Target, a bacterial ArsR-family transcriptional regulator: MDAQHDNDFYREGAAKAAQWLRALANEHRLLVLCLLLEADEMSVGELQARIALSQSALSQHLARMREEGLIAFRREAQTLYYRIEHPEVARLMATLKTLFCPDKPPEETA

Starting design, a 77-residue minibinder: SEWKRKIRAKIKRLQELANQFDAAAEALERKIESMKGDGREVQESKSSLQELADALYGFAEFLRNNKEDSEEELAAA

The site was a largely helical surface, running from the target's R11 past A14, A17, A18, L21 and R22 to A25, with L96, L99 and F100 alongside. The binder's second helix lay along it, while its first helix met the target's L99. All structures and outcomes came from computational prediction, and none was tested experimentally.

## Step 1: L14->F, S48->A

With L14->F and S48->A, predicted affinity rose. In the first helix, F14 kept leucine's contact with target L99 and also reached F100, plausibly extending the hydrophobic interface. In the second, A48 stayed against target R11 without serine's backbone hydrogen bond. The pair became the baseline, their contributions unresolved.

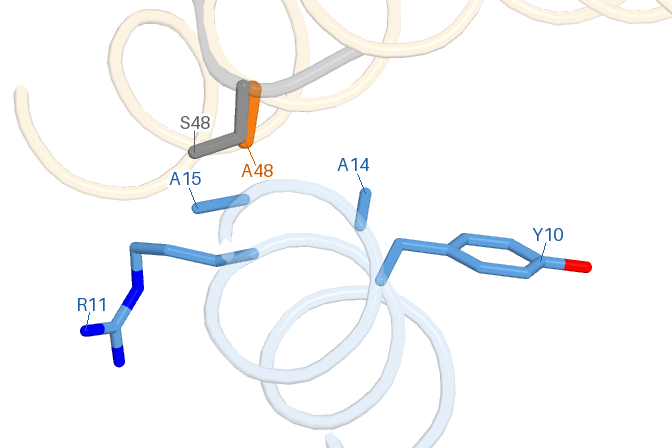
S48->A near target R11, A14 and A15, with the old side chain gray, the new one orange and target residues blue. These views use one predicted model apiece and draw its polar contacts as dashes; some don't hold up in repeat predictions, and the text doesn't count them.

## Step 2: R13->L, F21->Y

R13->L with F21->Y lowered predicted affinity sharply, and the variant could not be placed reliably. R13 had rested on target L99, while F21 had grazed target L21 and L92. A hydroxyl may have suited those leucines poorly, but either mutation could have been responsible.

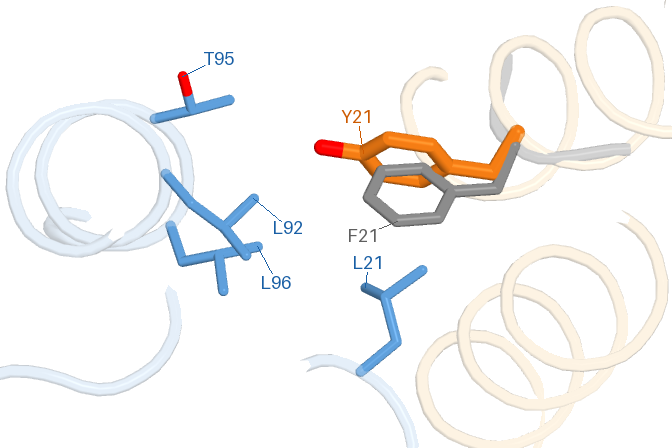
F21->Y on the baseline pose, near target L21 and L92.

## Step 3: F59->V, F62->L

Predicted affinity fell steeply after F59->V and F62->L, leaving the pose uncertain. F59 had covered target L21, L24, A25 and L96, and F62 had covered A25, N26, L30 and F100. Smaller side chains probably underfilled this broad, mostly nonpolar patch.

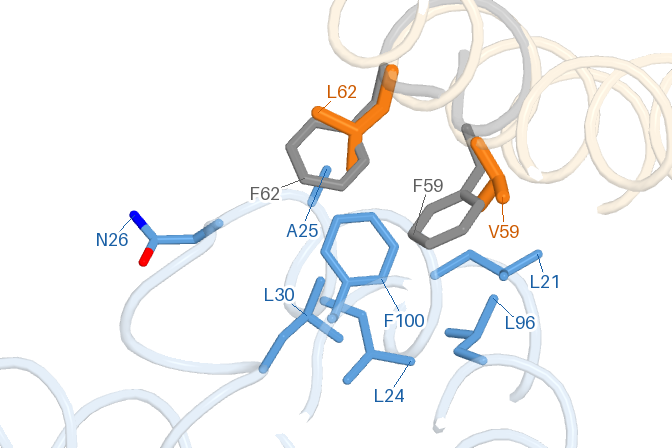
F59->V and F62->L on the baseline pose, near target L21, A25 and F100.

## Step 4: L56->N

L56->N raised predicted affinity and was carried forward. Asparagine touched target L21 just as leucine had, so the local contact did not explain the gain. Elsewhere, binder K10 met target L99 and binder E41 met Q4, suggesting a small shift in fit.

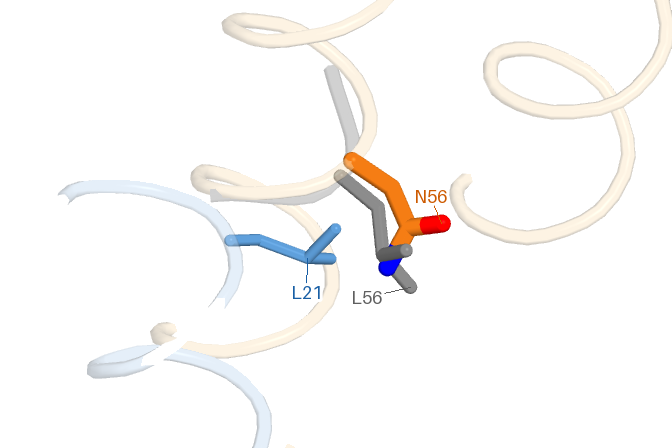
L56->N beside target L21.

## Step 5: E44->Q, N66->I

Together, E44->Q and N66->I reduced predicted affinity. Neutral Q44 gave up the salt bridge to target R11, and position 66 moved from target F100 to E27, an unlikely partner for isoleucine. The K10 and E41 contacts also vanished. Either mutation could have caused the decline.

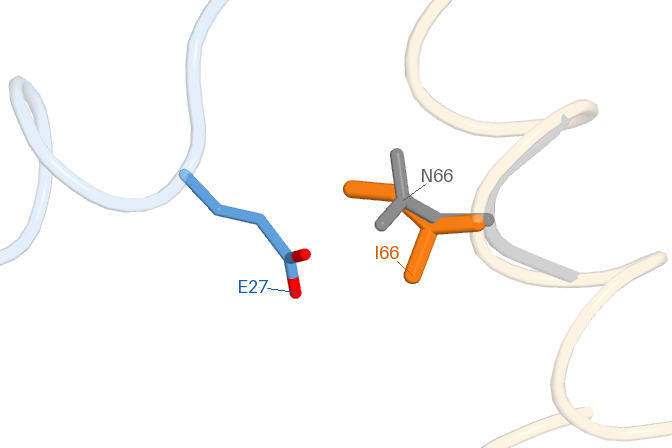
N66->I near target E27, with the old binder laid onto the new pose.

## Step 6: E51->R

Predicted affinity dropped with E51->R. Glutamate had lain against target A18 and formed a salt bridge with R22, whereas arginine only brushed A15, A18 and R22. Replacing attraction with like charges was the likely cost. Binder E41 also lost target Q4.

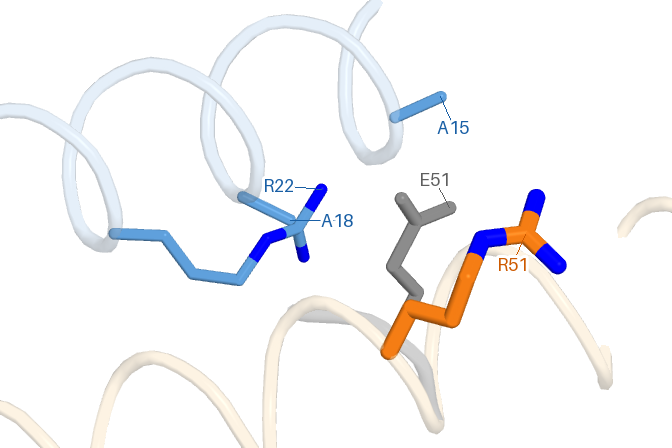
E51->R near target A15, A18 and R22.

## Step 7: L63->E

L63->E caused a large fall in predicted affinity, with no dependable binding mode. Leucine had sat against target F100, where a carboxylate would presumably have been shielded from water without a compensating partner.

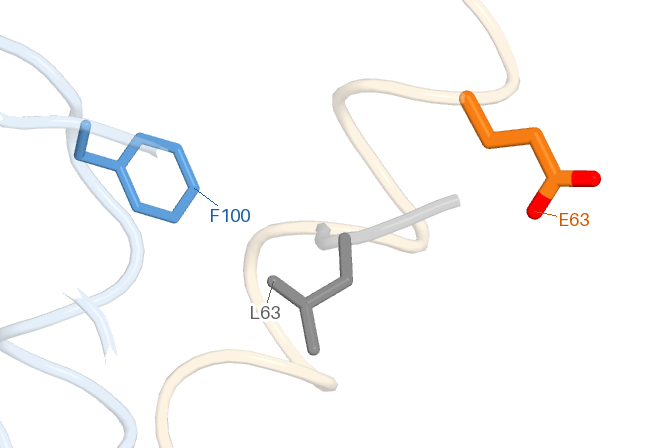
L63->E on the baseline pose, beside target F100.

## Step 8: L52->S

After L52->S, predicted affinity was far lower and the pose was unresolved. Leucine had covered target A14, A17 and A18. These alanines offered a shallow nonpolar surface that small, polar serine probably could not fill.

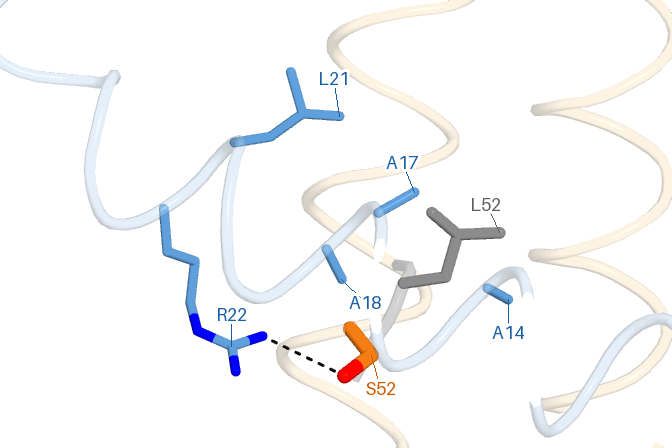
L52->S near target A14, A17 and A18.

## Step 9: F21->L

F21->L lowered predicted affinity. The binder's phenylalanine had by now settled against target L21, but its replacement made no persistent target contact. The salt bridges from binder E44 and E51 and the E41 contact disappeared too, suggesting that the ring helped seat the wider interface.

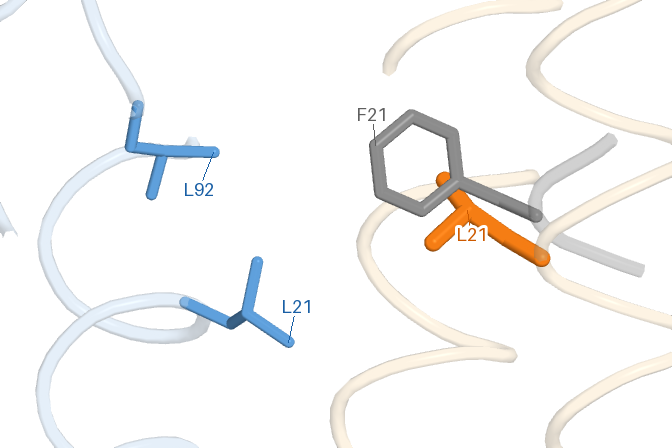
Binder F21->L near target L21 and L92.

## Step 10: A55->L, F62->I

Combining A55->L with F62->I sent predicted affinity sharply down and left the docking uncertain. A55 had fitted against target A18 and L21, where leucine may have been too bulky. Isoleucine may also have covered less of F62's patch, from target A25 to F100.

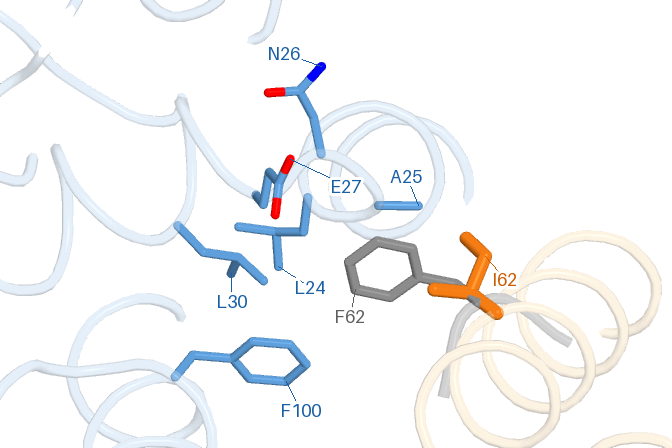
F62->I on the baseline pose, near target A25, L30 and F100.

## Step 11: A55->P

Predicted affinity fell heavily with A55->P, and no reliable complex emerged. Proline lacks a backbone amide hydrogen and probably distorted the second helix where it passed close to target A18 and L21.

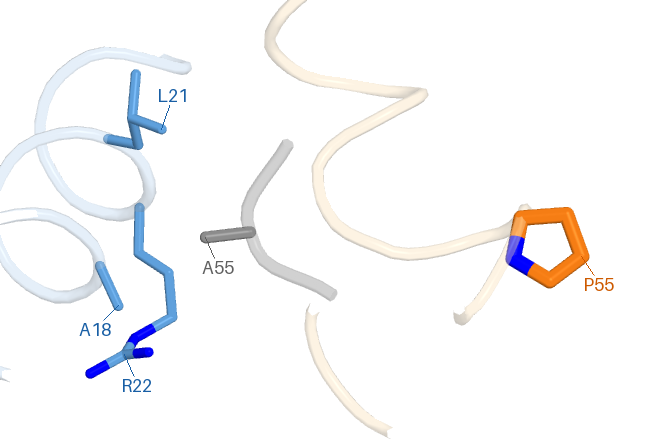
A55->P on the baseline pose, near target A18 and L21.

## Step 12: R13->Q, L17->E

R13->Q and L17->E increased predicted affinity, giving a new baseline. Both first-helix positions stayed against target L99, and Q13 added a hydrogen bond to T98, although binder K10 loosened from L99. The hydrogen bond may have helped, but neither mutation was tested alone.

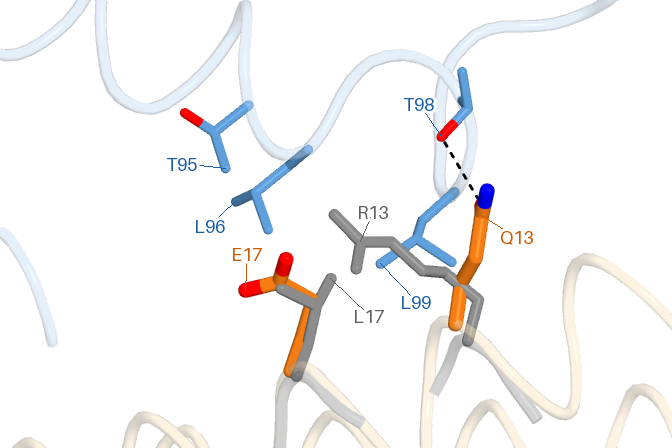
R13->Q and L17->E near target T98 and L99.

## Step 13: A48->Q, L52->W

With A48->Q and L52->W came a steep drop in predicted affinity and an ill-defined pose. A48 had adjoined target R11, and L52 had lain over A14, A17 and A18. Enlarging both may have pushed the helices apart.

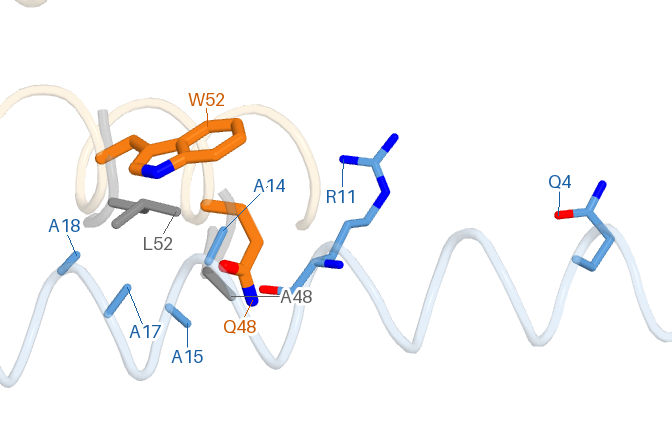
A48->Q and L52->W near target R11, A14, A17 and A18.

## Step 14: E41->D, S45->D

E41->D and S45->D left predicted affinity essentially unchanged and were not retained. D45 turned serine's marginal contact with target R11 into a salt bridge, and D41 skimmed R11 where glutamate had lacked a stable contact. With binder E44 already pairing with that arginine in the baseline, further acids may have been redundant.

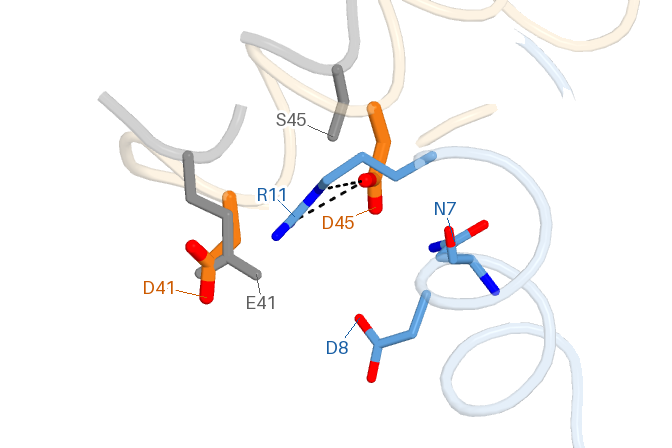
E41->D and S45->D near target N7, D8 and R11.

## Step 15: E51->F

E51->F cut predicted affinity severely, and the binder's placement became unreliable. Like arginine before it, phenylalanine could not supply the salt bridge to target R22. Its rigid ring may also have fitted poorly beside A18.

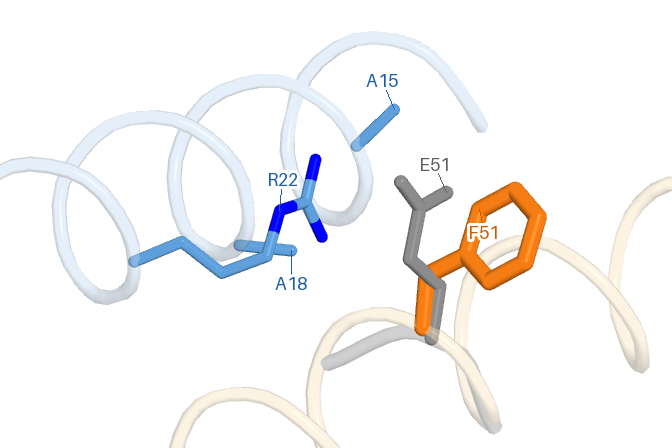
E51->F on the baseline pose, near target A18 and R22.

## Step 16: K10->E

Predicted affinity plunged with K10->E, leaving no trustworthy pose. The binder's lysine had only grazed target T98 and L99, so contacts did not explain the size of the loss. Repulsion from target D103 was one possibility.

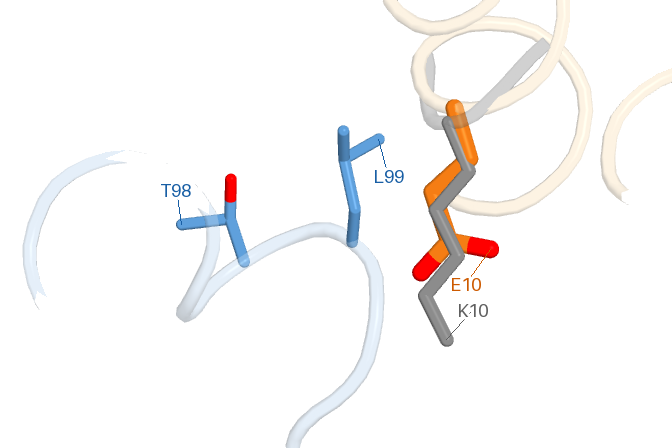
K10->E on the baseline pose, near target T98 and L99.

## Step 17: F59->A

F59->A produced a large decline in predicted affinity and no well-defined complex. A methyl group could hardly replace a ring spanning target L21, L24, A25 and L96, and probably left a gap in the hydrophobic center.

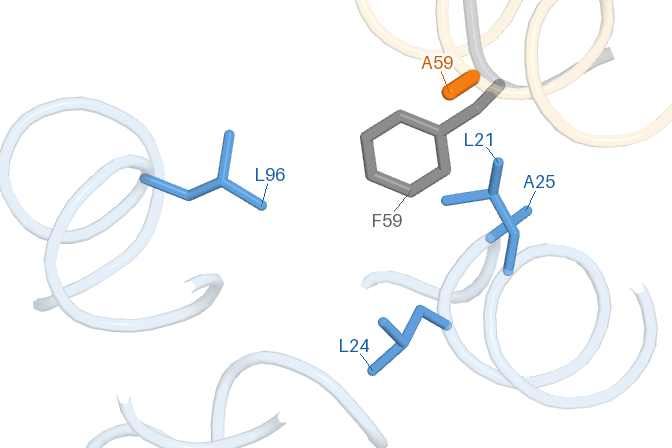
F59->A on the baseline pose, near target L21, L24, A25 and L96.

## Step 18: L52->R, L63->A

L52->R with L63->A lowered predicted affinity greatly, and the pose was indeterminate. Arginine brought bulk and charge to the position facing target A14, A17 and A18, while alanine shortened the side chain facing F100. Either could have disrupted the nonpolar fit.

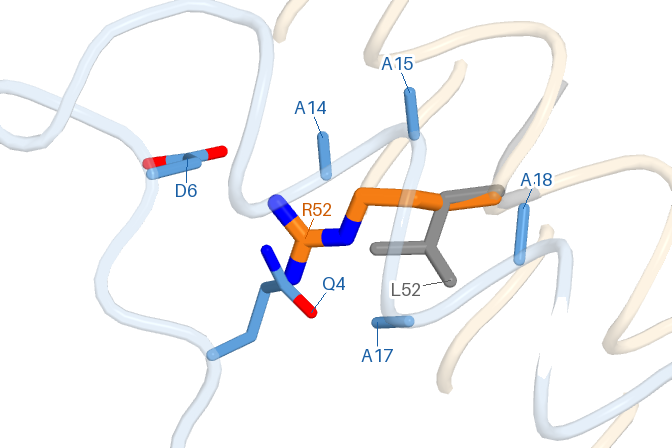
L52->R on the baseline pose, near target A14, A17 and A18.

## Final design and target preferences

The best design was that of step 12: SEWKRKIRAKIKQFQEEANQFDAAAEALERKIESMKGDGREVQESKSALQELADANYGFAEFLRNNKEDSEEELAAA

It carried R13->Q, L14->F, L17->E, S48->A and L56->N. Its interface was confidently modelled, and its predicted affinity was far above that of the starting design.

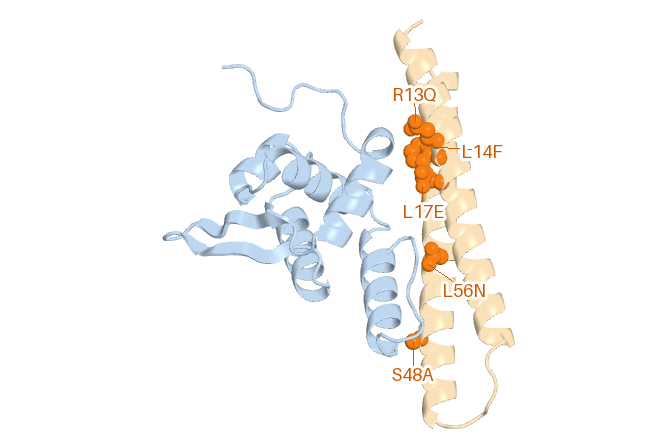
The final complex, with the target pale blue, the binder pale orange and side chains differing from the start as orange spheres.

The predictions favored a nonpolar face on the binder's second helix: L52 over the target's alanines, a small, helix-compatible A55 against A18 and L21, aromatic F59 in the central patch, and L63 against F100. F62 also appeared important, though it was only changed in pairs. Acidic residues flanked this face, with E51 pairing with target R22 and, on weaker evidence, E44 with R11. Polar N56 was preferred to leucine.

On the first helix, the predictions favored aromatic F21 against target L21 and lysine over glutamate at position 10. F14 against target L99 and F100, and polar Q13 and E17 near T98 and L99, were supported only by paired mutations.

They disfavored shrinking binder F21 or F59, placing serine at 52, proline at 55 or an acid at 63, and removing the negative charge at 51. Variants with added bulk at 52 or 55 also fared poorly, though always alongside another mutation, and extra acids near target R11 brought no predicted gain.